User: The target is the UPF0145 protein Ping_0381 from Psychromonas ingrahamii.

Target sequence: MIYSTTETIPGKEITEIVGVVTGNVVQAKHIGRDIMAGLKSIVGGEIRGYTEMLTEARDLAIQRLVASANEKGADAVVGIRFTTSAIMDGSSEIMAFGTAVKLKK

Starting nanobody, numbered sequentially: QVQLQESGGGLVQPGGSLRLSCAASGSTSGIFVMGWYRQAPGKQRELVAAIYKSGSTRYADSVKGRFTISRDNAKNTVYLQMNSLKPEDTAVYYCTANSLYDNKRYWGQGTQVTVSS

Backbone model:
Amino acid sequence: MIYSTTETIPGKEITEIVGVVTGNVVQAKHIGRDIMAGLKSIVGGEIRGYTEMLTEARDLAIQRLVASANEKGADAVVGIRFTTSAIMDGSSEIMAFGTAVKLKK
Amino acid sequence: QVQLQESGGGLVQPGGSLRLSCAASGSTSGIFVMGWYRQAPGKQRELVAAIYKSGSTRYADSVKGRFTISRDNAKNTVYLQMNSLKPEDTAVYYCTANSLYDNKRYWGQGTQVTVSS
Repeated sequence: MIYSTTETIPGKEITEIVGVVTGNVVQAKHIGRDIMAGLKSIVGGEIRGYTEMLTEARDLAIQRLVASANEKGADAVVGIRFTTSAIMDGSSEIMAFGTAVKLKK
Repeated sequence: QVQLQESGGGLVQPGGSLRLSCAASGSTSGIFVMGWYRQAPGKQRELVAAIYKSGSTRYADSVKGRFTISRDNAKNTVYLQMNSLKPEDTAVYYCTANSLYDNKRYWGQGTQVTVSS
């Protein structure tokens, strides 16, 4: 499935808006802290450990967004954006959202 | 659900080598880090080494230069090559994996490593 941050897809024609689709990942406080705390004594380990976790979170959010679009019978997702929020217990959420569309066949 | 299967422990003389393996199976898509902990009798469990999905590695100071963690992405398997083993390395070694898919940390059953004459 094609997905992009652009509003259009070069060489393709959008024929229908299927709807808004989302994919989210909750990064629970304990899942990041446990491994990263053990690495804290290593130079740069804690900071880079969070970078690696955030990279996986974005990839998983996209996977979930694409799965939602597929279940709705879309051909592509355009206008993809990310948003993040803090949860009160020290956890965080990353959400991908976009517009699921059909393309001219 | 992730299952972790460890192998490769045993008895070895000081200065010897062992290679531990940990195979992950089940819902592995959200795993961003795998690693090894060890626990000696009467001591707290300590992190030994970790490897991220990107291939980046980290080591505890006590094993740096002697142990090497690596992974086979095709097999979802991580390895710990332990060289120049010392009696102080004697412990149960546990494989672990952290998953964002379900926000859980998974543990293997542990494998005994014994370094003695």

Advisor: All structures and outcomes here come from computed predictions rather than measurements.

User: Do Y52Q and Y59F together leave the nanobody binding better or worse than the starting design?

Advisor: Far worse, by prediction. In the starting binder's CDR2, Tyr52 rests against target Leu39, Gly49 and Glu52, while Tyr59 only grazes target Ile42. The variant cannot be placed reliably on the target. Losing the ring at 52 is the likelier cause, though the substitutions are not separated. The starting design remains the current lead.

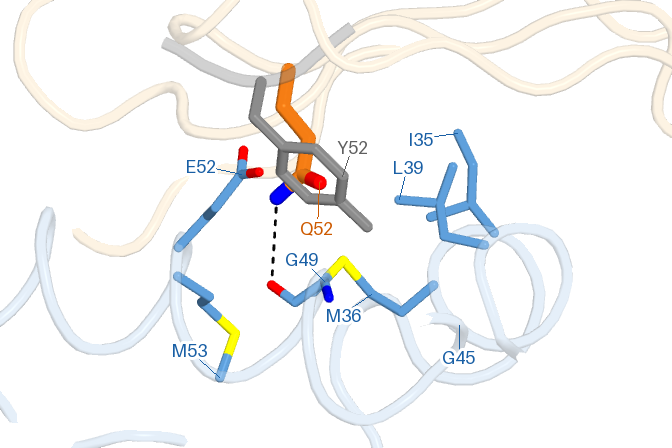
Y52Q near target Leu39, Gly49 and Glu52, with the old side chain gray, the new one orange and target residues blue. In every panel, a dashed line is a polar contact in that particular model; the text counts only contacts that most of the models share.

User: Does binding rise after F32P?

Advisor: No, it is predicted to fall. Binder Phe32, in CDR1, lies against target Ile31, Met53 and Glu56, and with proline no dependable binding arrangement emerges. Proline probably cannot cover that surface and may also distort the loop. Phe32 stays.

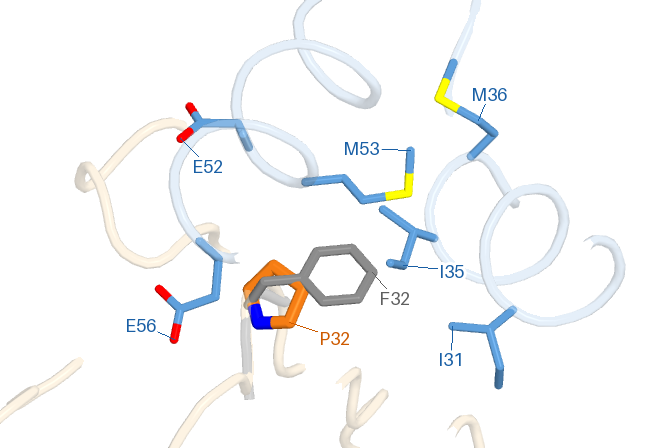
F32P near target Ile31, Met53 and Glu56.

User: What do S56W and R58M do to affinity?

Advisor: They raise the predicted affinity. In CDR2, binder Ser56 hydrogen-bonds to target Glu52, whereas tryptophan spreads across target Leu39, Gly45, Arg48, Gly49 and Glu52. Binder Arg58 touches target Leu39, Ile42 and Arg48, putting positive charges close together; methionine settles against target Ile35 and Leu39 instead. Broader burial and relief of repulsion could both contribute, although binder Lys53 loses its packing against target Glu56. This variant becomes the current lead.

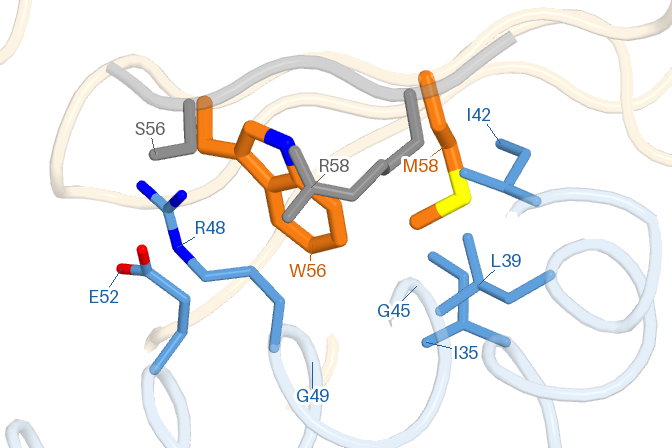
S56W and R58M near target Ile35, Leu39, Arg48 and Glu52.

User: Could you tell me whether S29T, N98D and Y101E improve affinity?

Advisor: Yes, the computed affinity improves. In CDR3, binder Asp98 keeps the asparagine's contact with target Ile31, but its hydrogen bond moves from the backbone of Ile31 to that of Gly32. Binder Glu101 gives up the tyrosine's contact with target Leu60 while keeping a backbone hydrogen bond to Arg64. In CDR1, Thr29 only skims target Leu60 and Gln63, as serine does. Binder Lys53 also regains its packing against target Glu56, and binder Asn103 reaches target Gln27. No single substitution can take the credit, and all three carry forward.

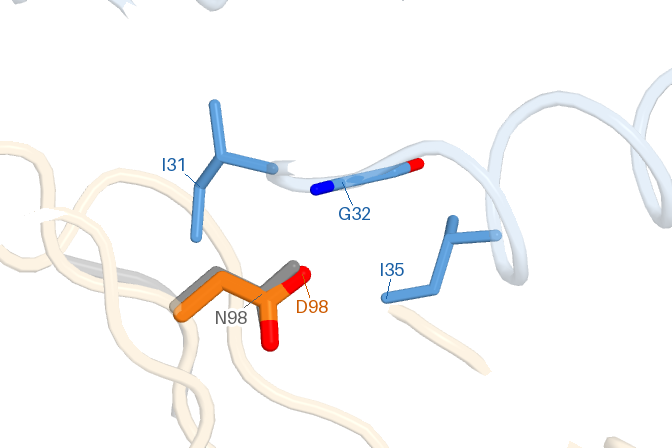
N98D near target Ile31, Gly32 and Ile35.

User: Should I expect Y52F to leave binding intact or change it?

Advisor: Expect a change for the better. Binder residue 52 still meets target Gly49 and Glu52, but now leans on Leu39 in place of Ile35. Only a hydroxyl is removed, so this largely nonpolar site seems to prefer a plain ring. Phe52 joins the current lead.

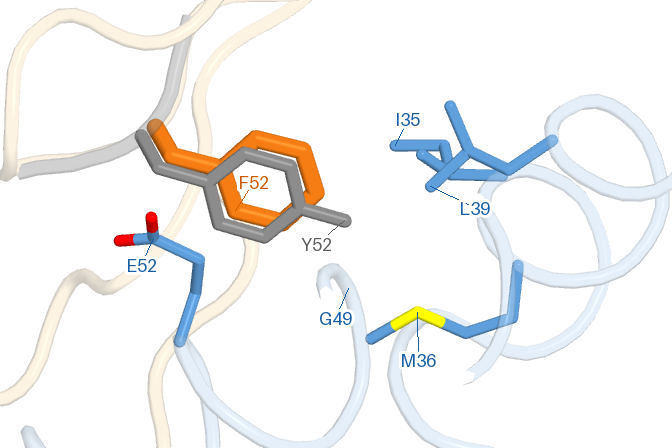
Y52F near target Ile35, Leu39, Gly49 and Glu52.

User: Does F52I leave binding better or worse than the current lead?

Advisor: Far worse, in the prediction. Binder Phe52 covers target Leu39, Gly49 and Glu52, while the isoleucine variant finds no convincing fit. Hydrophobicity alone appears insufficient: a flat ring can lie close over a helix at a glycine, which a shorter, branched side chain may not manage. Phe52 stays.

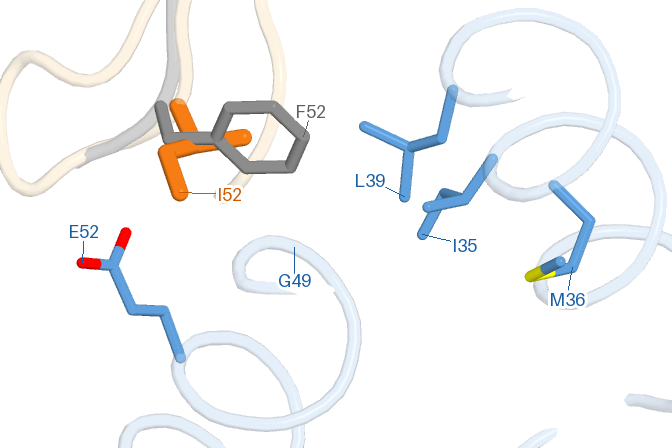
F52I near target Leu39, Gly49 and Glu52.

User: Does binding rise after R105I?

Advisor: No, predicted binding stays about flat. Binder Arg105, in CDR3, forms a salt bridge with target Asp34, whereas isoleucine touches target His30. The hydrogen bond from binder framework residue Tyr37 to Asp34 also goes, and nearby packing shifts, with binder Phe52 gaining target Ile35. Either the bonds to Asp34 add little or the new contacts compensate. The current lead keeps Arg105.

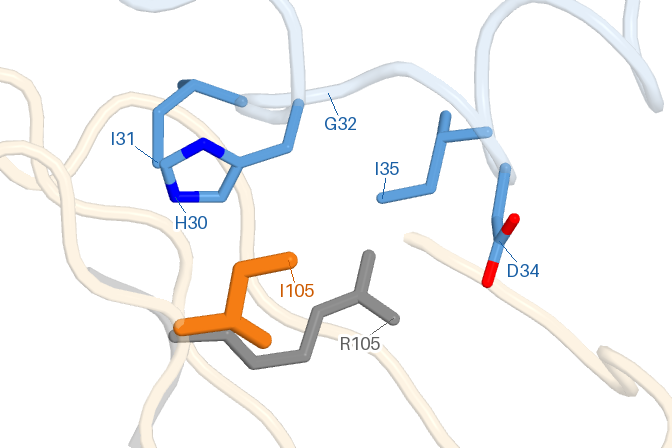
R105I near target His30 and Asp34.

User: What does F32Y do to affinity?

Advisor: It lowers the modelled affinity. Binder Tyr32 keeps target Met53 and Glu56 but loses Ile31. In CDR3, binder Asp98 and Asn103 also lose their hydrogen bonds to target Gly32 and His30, respectively. The added hydroxyl may push that target loop out of position. The substitution is dropped.

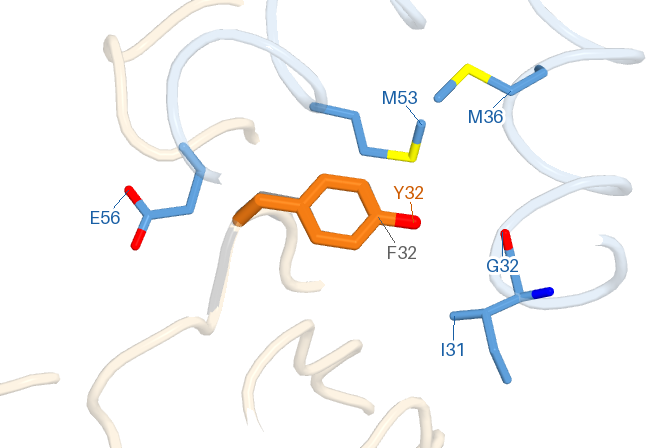
F32Y near target Ile31, Met53 and Glu56.

User: Would D98V improve affinity?

Advisor: No, predicted affinity drops. Binder Val98 touches target Ile31 and Ile35, but its side chain cannot replace the aspartate's hydrogen bond to the Gly32 backbone. Binder Phe32 shifts from target Ile31 to Ile35, binder Val33 loses Ile35, and the bond from binder Tyr37 to target Asp34 disappears. The polar anchor appears worth more than extra nonpolar contact here, so Asp98 stays.

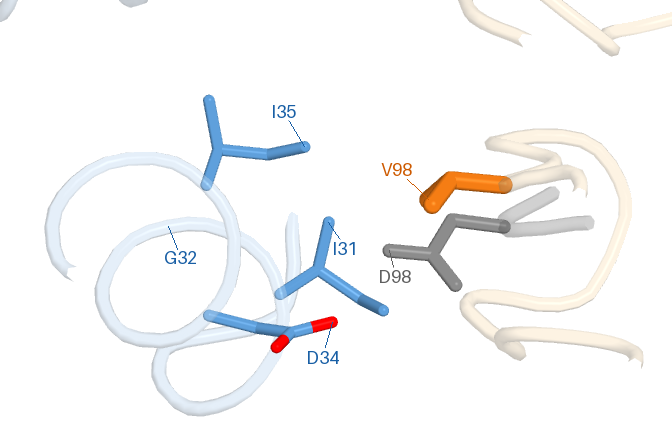
D98V near target Ile31, Gly32 and Ile35.

User: Should F32L leave binding intact or change it?

Advisor: It is predicted to change it for the worse. Like tyrosine, leucine at binder position 32 retains target Met53 and Glu56 but misses Ile31. Binder Phe52 also slips from target Gly49 toward Ile35. With proline, tyrosine and leucine all falling short, the site seems to need phenylalanine's particular size and shape. The current lead is unchanged.

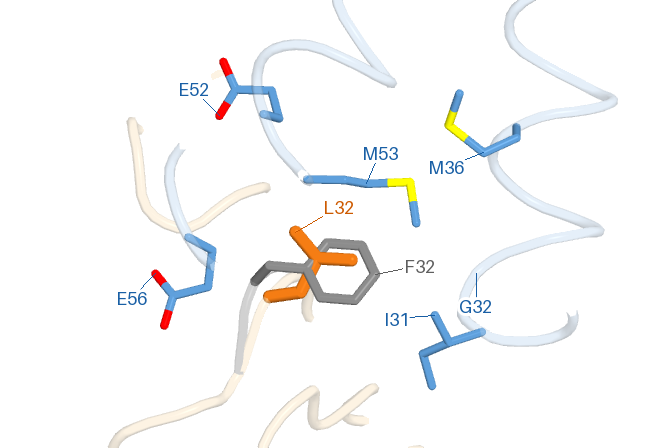
F32L near target Ile31, Met53 and Glu56.

User: Is binding better or worse with D98P?

Advisor: Worse, as modelled. Like valine, binder Pro98 contacts target Ile31 and Ile35 without bonding to Gly32. Binder Phe32 again loses target Ile31 and binder Tyr37 its bond to target Asp34, while framework Leu47 leaves target Ile35. The resemblance to valine points to the missing polar group more than to proline's rigidity. Asp98 is retained.

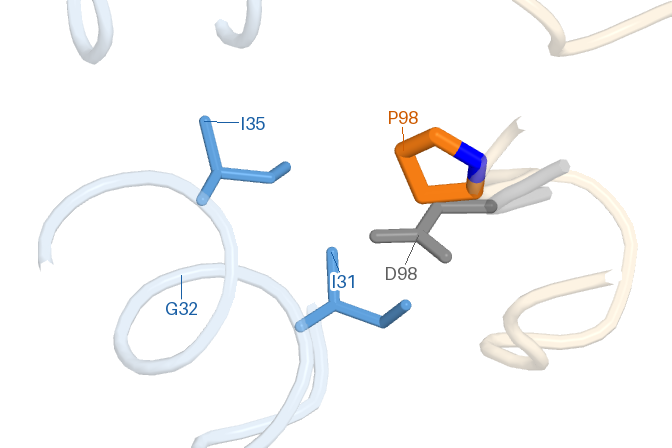
D98P near target Ile31, Gly32 and Ile35.

User: Does binding rise after G30L, S99A and N103D?

Advisor: No, computed binding falls. Binder Leu30, in CDR1, makes firmer contact with target Leu60 than glycine does, and Ala99, like serine, only brushes target Ile31. Binder Asn103 hydrogen-bonds to the backbone of target Val26 and Ala28, and through its own backbone to His30. Asp103 still touches Ala28 and His30 but makes none of those bonds. Aspartate lacks the amide's hydrogen-bond donor, a plausible cause, though it is not tested alone. None of these carries forward.

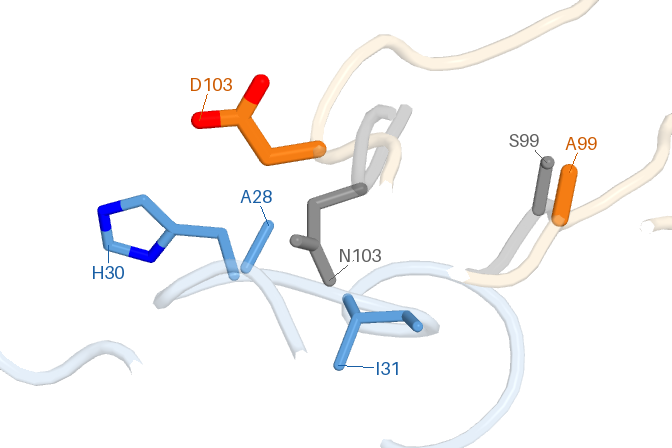
N103D and S99A near target Ala28, His30 and Ile31, with the old binder laid onto the new pose.

User: What do F52Y, W56S and R105L do to affinity?

Advisor: They lower the predicted affinity greatly. Binder Tyr52 keeps target Gly49 and Glu52 but loses Leu39. Binder Ser56 hardly reaches target Arg48 and Glu52, leaving most of the tryptophan's footprint uncovered. Binder Leu105 trades the salt bridge for packing against target Asp34 and Ile35. Since tyrosine at 52 already ranks below phenylalanine and isoleucine at 105 is tolerated, the CDR2 reversions are the likelier culprits. The current lead stands.

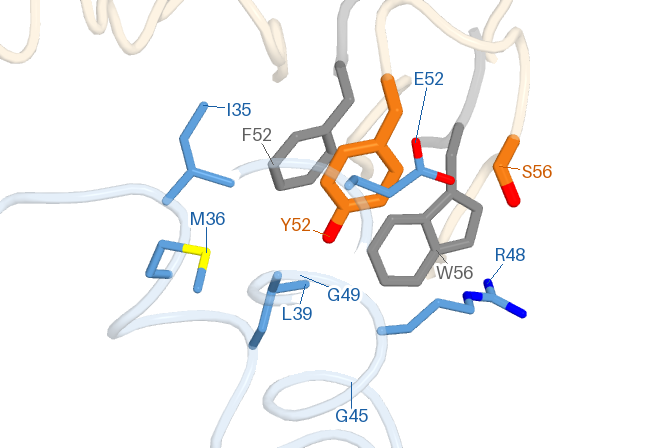
F52Y and W56S near target Leu39, Arg48, Gly49 and Glu52.

User: Can you tell me whether S54H, S99F and L100W improve affinity?

Advisor: No, predicted affinity drops sharply. In the current lead, Ser54 of CDR2 hydrogen-bonds to target Glu52, Ser99 lightly touches target Ile31, and Leu100 of CDR3 nestles among target Gln27, Met53, Glu56 and Ala57. The variant yields no trustworthy complex. Every substitution adds bulk, so crowding is plausible, but there are no reliable contacts to show where. All three are discarded.

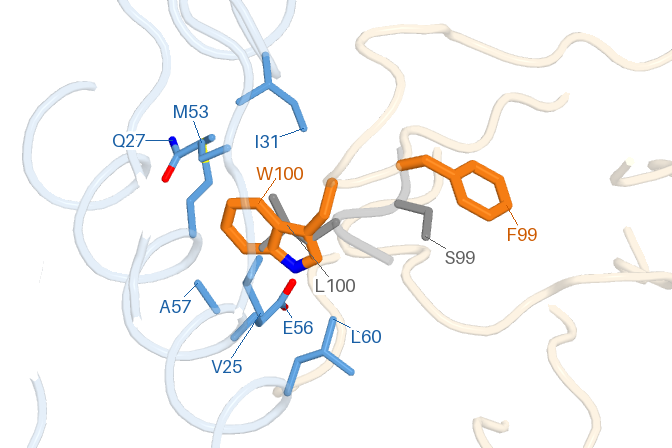
L100W and S99F near target Gln27, Ile31, Met53, Glu56 and Ala57.

User: Should I expect D98I and S99V to leave binding intact or change it?

Advisor: Expect a large change for the worse. Binder Ile98 meets target Ile31 and Ile35 but lacks the bond to Gly32, while Val99 loses serine's faint contact with Ile31. Binder Phe32, Val33 and Tyr37 suffer the same losses as with D98V. This fits a need for polarity at 98, though the contacts do not explain the larger drop, and S99V may contribute. Neither is kept.

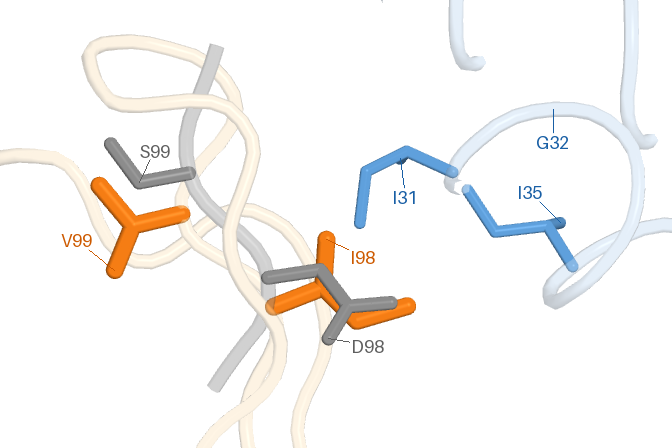
D98I and S99V near target Ile31, Gly32 and Ile35.

User: Does E101Y leave binding better or worse than the current lead?

Advisor: Neither; predicted binding looks about equal. Binder Tyr101 adds packing against target Leu60 and Arg64, while binder Asn103 loses touch with target Gln27. Both glutamate and tyrosine make the backbone hydrogen bond to Arg64, so the side chain seems to matter little. This suggests that the earlier gain from S29T, N98D and Y101E owes little to Y101E. The current lead keeps Glu101.

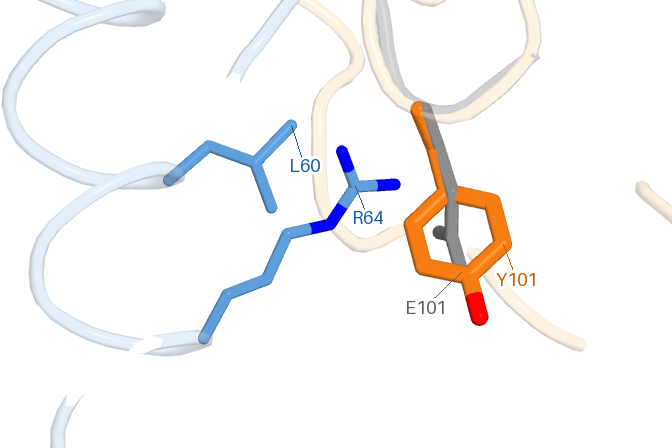
E101Y near target Leu60 and Arg64.

User: Which design is best overall, and what does this target want from a binder?

Advisor: The best carries S29T, Y52F, S56W, R58M, N98D and Y101E. It has a confidently modelled interface and is predicted to bind far better than the starting design.

Final sequence: QVQLQESGGGLVQPGGSLRLSCAASGSTTGIFVMGWYRQAPGKQRELVAAIFKSGWTMYADSVKGRFTISRDNAKNTVYLQMNSLKPEDTAVYYCTADSLEDNKRYWGQGTQVTVSS

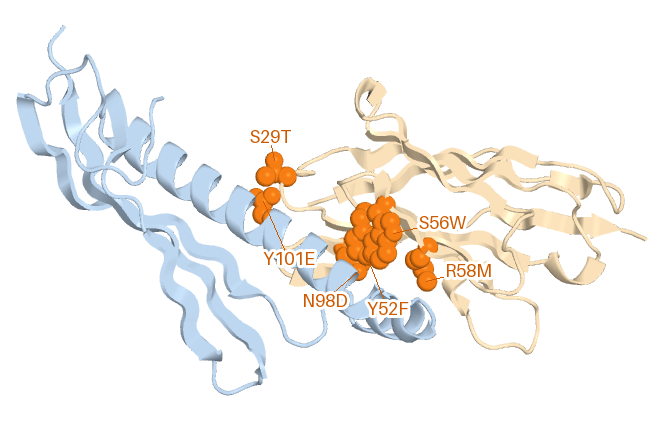
The whole final complex, with the target pale blue, the binder pale orange and side chains that differ from the start shown as orange spheres.

The predictions favor aromatic and nonpolar cover over the target's helical surface. Binder position 32 does best with phenylalanine, spanning target Ile31, Met53 and Glu56, and position 52 with phenylalanine against target Leu39, Gly49 and Glu52. Beside it, Trp56 and Met58 are favored as a pair, covering target Leu39 and its surroundings without placing a positive charge next to Arg48. Binder Val33, Leu47 and Ala50 gather around target Ile35.

Along the target loop, the predictions favor small polar side chains that bond to backbone: binder Asp98 for target Gly32 and probably Asn103 for Val26 and Ala28. Binder Leu100 in its pocket, Lys53 paired with target Glu56 and Ser54 bonded to target Glu52 also look worth keeping, though none is tested alone. Positions 101 and 105 appear more tolerant.

The predictions argue against replacing either phenylalanine, even with tyrosine, putting a nonpolar residue at 98, or enlarging 54, 99 and 100 together.